Side-chain swaps in a minibinder against the pyruvate dehydrogenase complex repressor

This site on the pyruvate dehydrogenase complex repressor of Pseudomonadota mixes aromatic and aliphatic side chains with amides and charges, mostly on helices. A binder has to cover the greasy parts while compensating any polar group it takes away from water.

Target sequence: MGRAHAASRYTGQTKEANPVSTTSAQRTPRLADAIASKIEQRILEGTLRPGDRLPAERELASELGVSRPSLREAIQKLAAKGLLHTQERGGTQVTDRLNAHFADPWVQMLAGHPDVHRDMLEFRALLESQAAYWAADRCTDVDIKLLDEAHAALQAQYDGAPLDDCIDADLRFHQAIAEASHNVLVSHLCASLMKVAHGHISDNLRALHPRPHRWDQLKGQHRAIWLAIRERRPEDAARATRAHIDFVRECMEETALAEERRAVALRRSAQATQPARA

Starting minibinder, 93 residues: MSEEERELLRRIAVFLKALLDFREIVSKYSEEGDPEKFVEYFERMVDEYKEEAKYSDLEELRITIKILDALLKIFKKVLRFEKRRERREERRR

The two are predicted to dock like this:
């Protein structure tokens, strides 16, 4: 009996399951659809970011080489999809609801449960290593310049800067990597997670700040990630990122263990008349 | 538009669609305030992508599912912790 009678599986090969490379209704798309695709591509590429204003309609129509009515129709199509919105004062922005991370309730749901902190680190490892992989694969000369600047700023902070400046530089470096990945899902999730992670990063850096050996390890890890991206080594960038998150986890576990041992010692000291039971 | 450009845009669209779908679920949660429904909607979305992946070889879809499923698992764990806490508080009354 031949395996050709996986016809029930072949019937699972519906037209919806196959990305159609030639959509006949749109083979020569209307001008407005082509304009919408170009603007959408800029949003997907990160060259138009949430909250950015599009140029004035006349200016943008001239830049794209299209009529203003055709551009207006394209803007209306994108606004209907929720990618743009038009303000009363005349002007069109890339909707910042794609990055509404400050008021994002799912971030608050996670922030309220320290019980999932280890799981969050595992998720960060997945997400950020994928971002670093794609950053190494996809970064432009402009991305490299921005990454070089963010890395240099971070490295400068390790040499005695106030801790808050170190935290800010660390967050900016990781965000620059996410932006260099050129992926809207990854960029959005990373930006949103940085709000949750800010407190954890702050706590970790405070614990490591007085420990020069651990501080130097962070510096080396960030340099390894940056170099792998700069040299376009995607697998190495992903591995270096994963190693960095593992280091963060190990440092937090060491700190928690040290705090537990100190708490036990203080309880024993405070209870000299009543020793703890086994 | 070249076939290569059309294929690239189709691959990029996977991530944009996933972000928009996720944003819709978050918006429903903002309106309803029900974590159980949020997890239910999110799980349904991931299941739909997994079903689509049976008929698509797009690497972008596989990666999207991996990321979203990992995040979904965390929310399921949060929900279990909330239910355990509620049961302990009920016993204390």
């Amino acid at each position: 009996m031949g395996r050709a009678h996986a016809a029930s599986r072949y019937t699972g090969q519906t037209k919806e399951a196959n990305p159609v490379s030639t959509t006949s209704a749109q083979r020569t798309p209307r001008l407005a659809d082509a304009i919408a695709s170009k603007i959408e591509q800029r949003i997907l590429e990160g060259t138009l970011r949430p909250g950015d204003r599009l140029p004035a309609e006349r200016e943008l129509a001239s830049e794209l080489g299209v009529s203003r009515p055709s551009l207006r129709e394209a803007i209306q199509k994108l606004a209907a999809k929720g990618l743009l919105h038009t303000q009363e004062r005349g002007g069109t922005q890339v909707t910042d609801r794609l990055n509404a991370h400050f008021a994002d309730p799912w971030v608050q749901m996670l922030a309220g449960h320290p019980d999932v902190h280890r799981d969050m680190l595992e998720f960060r490892a997945l997400l950020e290593s994928q971002a670093a992989y794609w950053a190494a694969d996809r970064c432009t000369d402009v991305d490299i310049k921005l990454l070089d600047e963010a890395h240099a700023a971070l490295q400068a902070q390790y040499d005695g800067a106030p801790l808050d400046d170190c935290i800010d530089a660390d967050l900016r470096f990781h965000q620059a990597i996410a932006e260099a990945s050129h992926n809207v899902l990854v960029s959005h999730l990373c930006a949103s997670l940085m709000k949750v992670a800010h407190g954890h990063i702050s706590d970790n850096l405070r614990a490591l700040h007085p420990r020069p050996h651990r501080w130097d390890q962070l510096k080396g890890q960030h340099r390894a990630i940056w170099l792998a991206i700069r040299e376009r080594r995607p697998e190495d960038a992903a591995r270096a990122t994963r190693a960095h998150i593992d280091f963060v986890r190990e440092c937090m576990e060491e700190t928690a263990l040290a705090e537990e041992r100190r708490a036990v010692a203080l309880r024993r000291s405070a209870q000299a008349t009543q020793p703890a039971r086994a | 538009m070249s076939e290569e450009e059309r294929e690239l845009l189709r691959r990029i669209a996977v991530f944009l669609k996933a972000l928009l779908d996720f944003r819709e679920i978050v918006s429903k949660y903002s309106e309803e305030g029900d974590p159980e429904k949020f997890v239910e909607y999110f799980e349904r979305m991931v299941d739909e992508y997994k079903e689509e992946a049976k008929y698509s070889d797009l690497e972008e879809l596989r990666i999207t599912i991996k990321i979203l499923d990992a995040l979904l698992k965390i929310f399921k764990k949060v929900l279990r912790f909330e239910k355990r806490r509620e049961r302990r508080e009920e016993r204390r009354r």

Every structure and binding verdict here came from computation, and none from experiment. Each candidate was built on the working design, the best so far, and compared with it. Swaps and bare position numbers refer to the binder, and three-letter names to the target unless marked otherwise.

Candidate 1. V26F changed a helix 1 valine lying against Pro105 and Trp106, and F81Y a helix 3 phenylalanine against Asp115 and Val116. Predicted affinity was lower. The pose shifted, with the new phenylalanine keeping the valine's partners and the tyrosine losing Val116. Extra bulk may have displaced the binder.

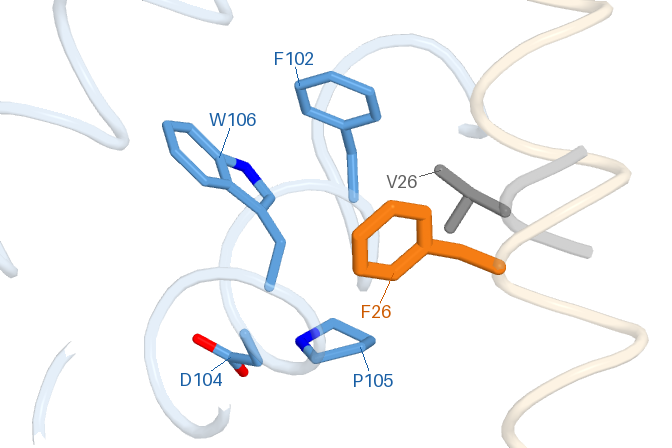
V26F, old side chain gray and new orange, with target Pro105 and Trp106 in blue. Dashes in these pictures mark polar contacts in a single prediction; the description keeps to bonds found in a majority of the models.

Candidate 2. I63W and I74A replaced helix 3 isoleucines, the first touching Gln130 and Trp134, the second Val116, Asp119, Met120 and Phe123. The modelled interface deteriorated sharply. No reliable pose emerged, so crowding at 63 and a cavity at 74 remained conjectures.

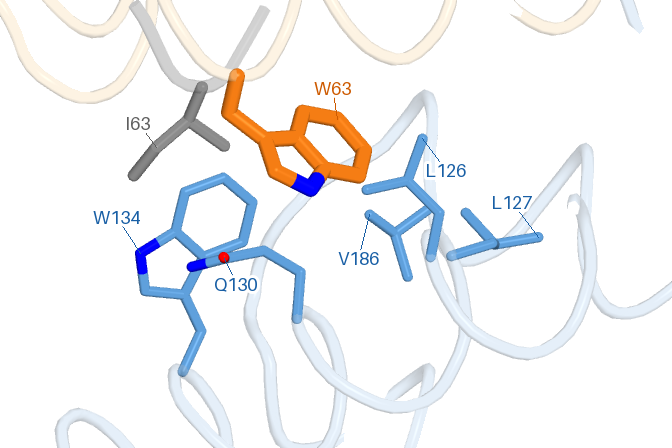
I63W beside target Gln130 and Trp134.

Candidate 3. F15N, V26Q and S30A all fell in helix 1. The phenylalanine had touched Trp134, Asn183 and Leu185, the valine Pro105 and Trp106, and the serine had grazed Pro105. This candidate far outperformed the start in silico and became the working design. In a shifted pose, the new asparagine hydrogen-bonded to Asn183 and the glutamine to Trp106, while binder Glu60 reached Trp134 and bonded to Asn183. Satisfying that target amide plausibly helped, though no swap was isolated.

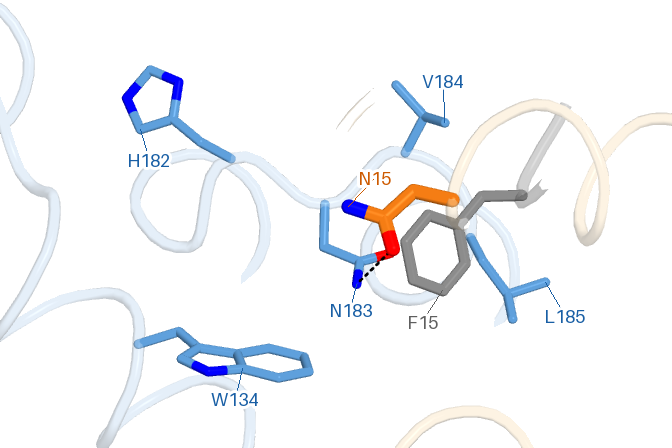
F15N among target Trp134, Asn183 and Leu185.

Candidate 4. In helix 3, E60N removed a glutamate that touched Trp134, bonded to Asn183 and formed a salt bridge with Arg138. A70V and L71M changed residues against Phe123, the leucine also meeting Trp106. By the model, binding was less likely. The valine added Leu126 and the methionine Leu189, but the short, neutral asparagine scarcely reached the glutamate's partners, a loss that may have outweighed those gains.

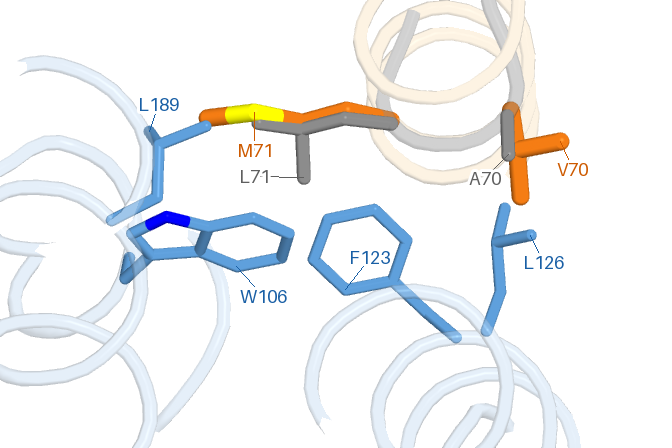
L71M and A70V with target Trp106, Phe123, Leu126 and Leu189.

Candidate 5. A13E altered a position with no steady contact, Q26S the glutamine bonded to Trp106, and F81M a ring against Asp115. Predicted affinity hardly moved. The glutamate stayed clear, the methionine kept Asp115, and the serine lost the hydrogen bond, which therefore seemed dispensable.

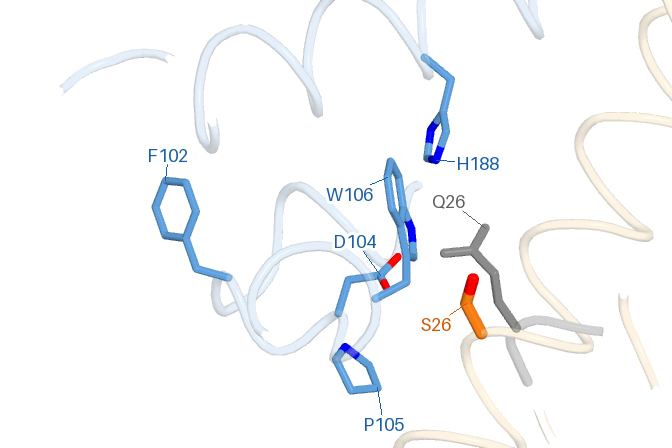
Q26S near target Asp104, Pro105 and Trp106.

Candidate 6. R11Q removed a positive charge near Arg138, and F38M a helix 2 ring touching Trp106 and Met109. The candidate performed about equally in silico. The glutamine only brushed Arg138, and the methionine retained just Met109. Reduced repulsion may have offset lost packing, or neither mattered much.

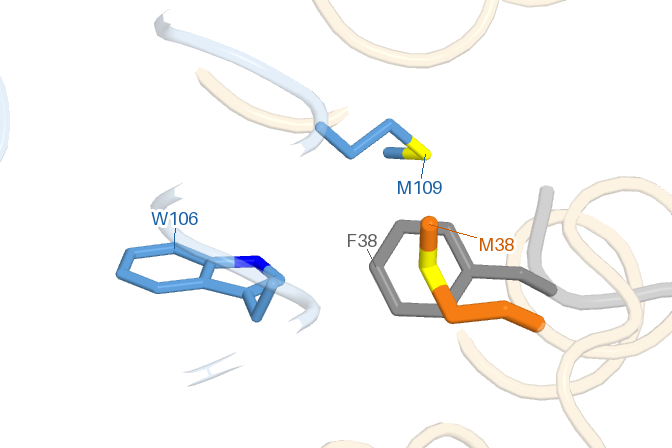
F38M beside target Trp106 and Met109.

Candidate 7. Q26S again removed the glutamine at Pro105 and Trp106, while T64N replaced a helix 3 threonine that grazed Leu185. The modelled interface improved, and both swaps entered the working design. The serine touched Pro105, and the asparagine lay against Leu185 and hydrogen-bonded to Asn183. Since Q26S had brought no gain in other company, this new amide pairing was the likelier cause.

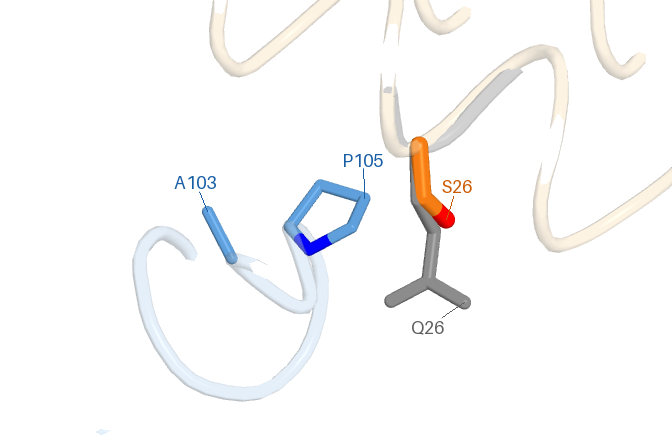
Q26S by target Ala103 and Pro105, with the old binder laid onto the new pose.

Candidate 8. I12M changed a residue skimming Ser37 and Gln41, E60Q the salt-bridge partner of Arg138, and L68G a leucine against Leu185. Predicted affinity was much lower. The methionine reached Leu44 and the glutamine hydrogen-bonded to Arg138, but the salt bridge vanished, as did the bonds from 15 and 60 to Asn183. Glycine gave up Leu185 and may also have loosened helix 3.

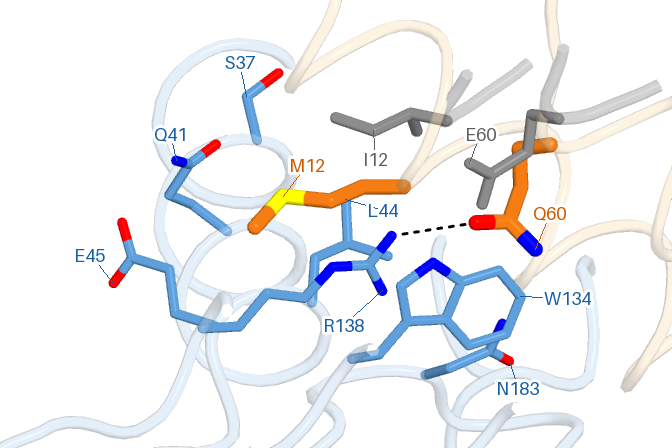
E60Q and I12M with target Leu44, Trp134, Arg138 and Asn183.

Candidate 9. L9E and D34N altered positions off the interface, and P35L a helix 2 proline touching Met109. Binding was about as likely, by the model. Leucine kept Met109 and the others still made no steady contact, suggesting that either nonpolar residue served at 35.

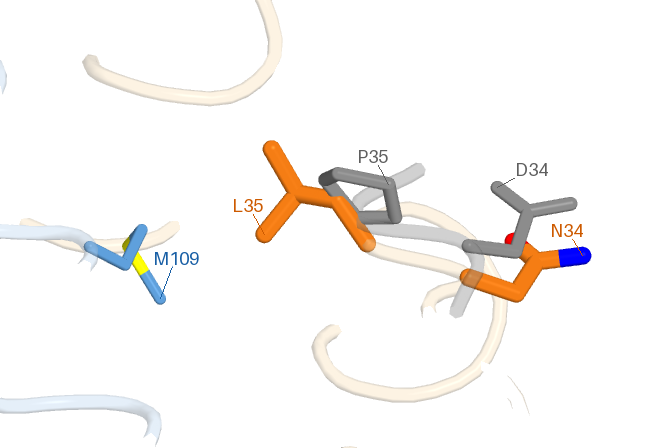
P35L and D34N shown with target Met109.

Candidate 10. Y29Q replaced a helix 1 ring covering Pro105, Gln108 and Met109, E60L the glutamate at Trp134, Arg138 and Asn183, and I63L the isoleucine at Gln130 and Trp134. The candidate underperformed heavily in silico. The glutamine merely grazed Met109, both leucines touched only Trp134, and binder Asn64 lost its bond to Asn183. Lost polar pairing and lost ring coverage could both have contributed.

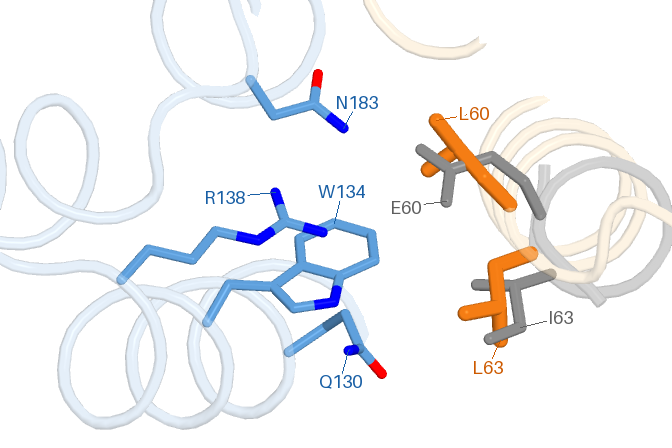
E60L and I63L facing target Gln130, Trp134, Arg138 and Asn183.

Candidate 11. K66E reversed a charge beside Leu126, and F81M replaced the ring at Asp115. Predicted affinity held level. The glutamate drew back from Leu126 while the methionine kept Asp115, so neither original side chain appeared essential.

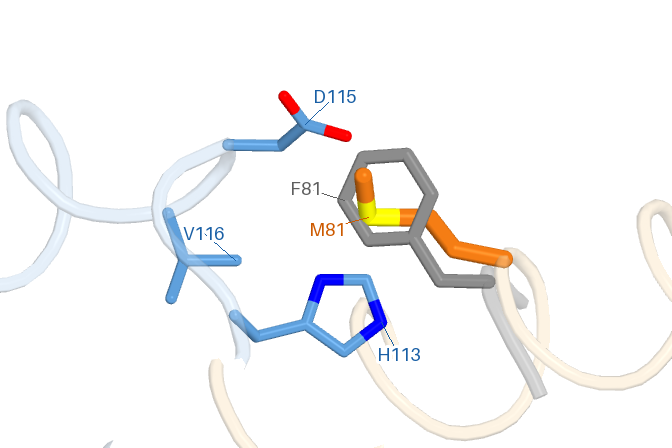
F81M near target His113, Asp115 and Val116.

Candidate 12. S26E changed the serine at Pro105, and I74T the isoleucine among Val116, Asp119, Met120 and Phe123. The modelled interface was about as good. The glutamate hydrogen-bonded to Trp106 and His188 but approached the like-charged Asp104, and the threonine kept only Met120. Gains and losses may have cancelled.

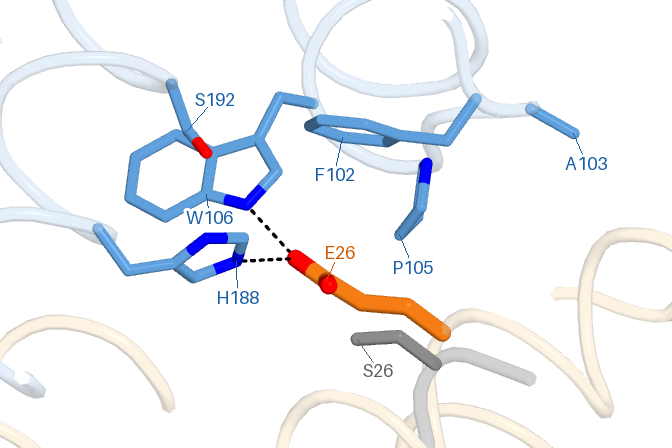
S26E among target Pro105, Trp106 and His188.

Candidate 13. N15Y replaced an asparagine bonded to Asn183, and L68F the leucine against Leu185. By the model, this candidate was far less likely to bind. Both rings kept those neighbours, but the hydrogen bond disappeared and the pose shifted. This patch probably accommodated bulky rings poorly.

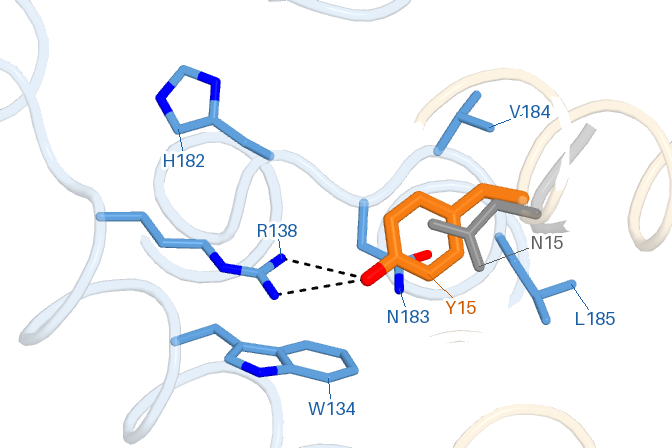
N15Y beside target Trp134, Asn183 and Leu185.

Candidate 14. Along helix 1, L16R changed a leucine skimming Ser37, Glu40 and Val184, R23K an arginine against Phe102 and His188, and Y29F the tyrosine over Pro105, Gln108 and Met109. Little changed in predicted affinity. The new basic residues made only glancing contacts, whereas phenylalanine kept the tyrosine's partners and added Ala103. The hydroxyl seemed unnecessary.

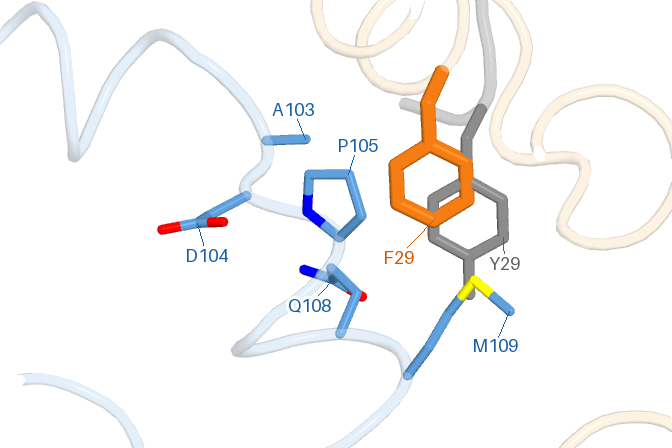
Y29F with target Ala103, Pro105, Gln108 and Met109.

Candidate 15. A18I enlarged an alanine touching Leu185, and R23K again replaced the arginine at Phe102 and His188. The result was a near tie in silico. Isoleucine kept Leu185, and lysine sat near the like-charged Arg97. Both positions apparently allowed some latitude.

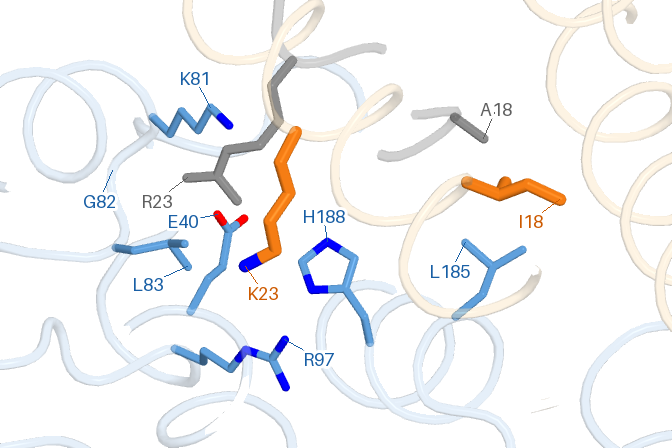
R23K and A18I with target Arg97, Leu185 and His188.

Candidate 16. N15S shortened a partner of Asn183, Y29M replaced the ring over Pro105, Gln108 and Met109, and K66I the lysine at Leu126. The modelled interface deteriorated. Serine kept the hydrogen bond without the packing, methionine traded Gln108 for Trp106, and isoleucine retained Leu126. A looser fit at 15 or 29 was a possible cause, but the contacts did not settle it.

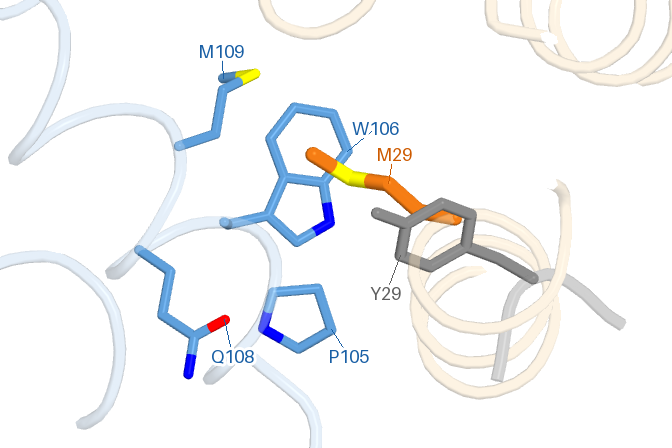
Y29M beside target Pro105, Trp106, Gln108 and Met109.

Candidate 17. L16Y replaced the leucine skimming Ser37, Glu40 and Val184, and V78Y a helix 3 valine against Leu110, His113 and Val116. Predicted affinity stayed about the same. In a shifted pose, tyrosine at 16 met Ile43, Pro50, Val94 and Val184 and bonded to the Thr95 backbone. Tyrosine at 78 bonded to Asp119 and the backbone of Asp115 and Val116. Losses elsewhere may have offset these gains, as 20 left Lys81, and 74 and 77 left Val116.

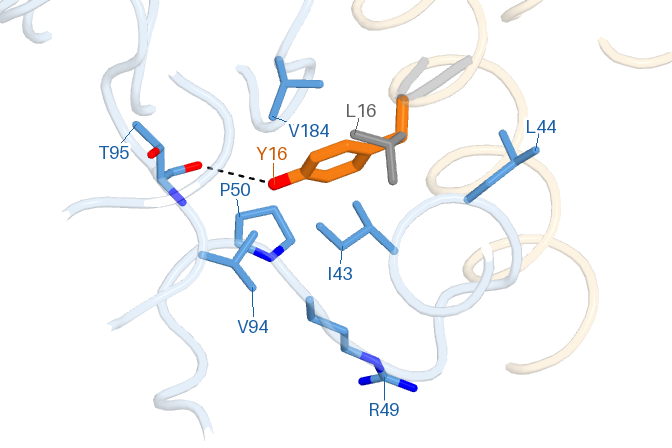
L16Y near target Ile43, Pro50, Val94 and Thr95, with the old binder laid onto the new pose.

Candidate 7 remained the best design, with predicted affinity far higher than the start's. Its net swaps were F15N, V26S, S30A and T64N.

Final sequence: MSEEERELLRRIAVNLKALLDFREISSKYAEEGDPEKFVEYFERMVDEYKEEAKYSDLEELRINIKILDALLKIFKKVLRFEKRRERREERRR

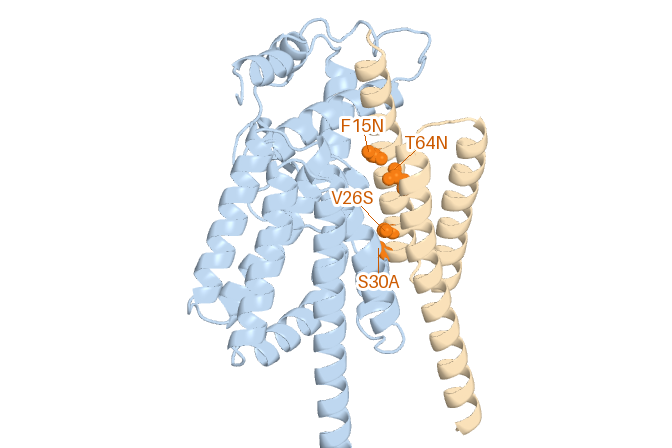
The final complex, target pale blue and binder pale orange, with side chains that differ from the start as orange spheres.

The predictions favored a polar cluster beside a hydrophobic face. Asparagines at 15 and 64 and glutamate at 60 all bonded to Asn183, and the glutamate also paired with Arg138. Along helix 3, nonpolar residues at 63, 67, 70, 71, 74, 75 and 78 covered the surface from Trp134 through Phe123 to Leu110, edged by binder Lys77 pairing with Asp119 and binder Glu82 bonding to His113. Several of these positions were never varied. An aromatic ring at 29 suited Pro105 and Met109, and leucine at 68 suited Leu185. Position 26 accepted several polar side chains, and 16, 23 and 81 also seemed permissive.

The predictions disfavored candidates that put a ring at 15, lost the carboxylate at 60, removed the ring at 29, placed glycine or phenylalanine at 68, or combined tryptophan at 63 with alanine at 74. Because swaps always came in groups, each single-position preference remained an inference.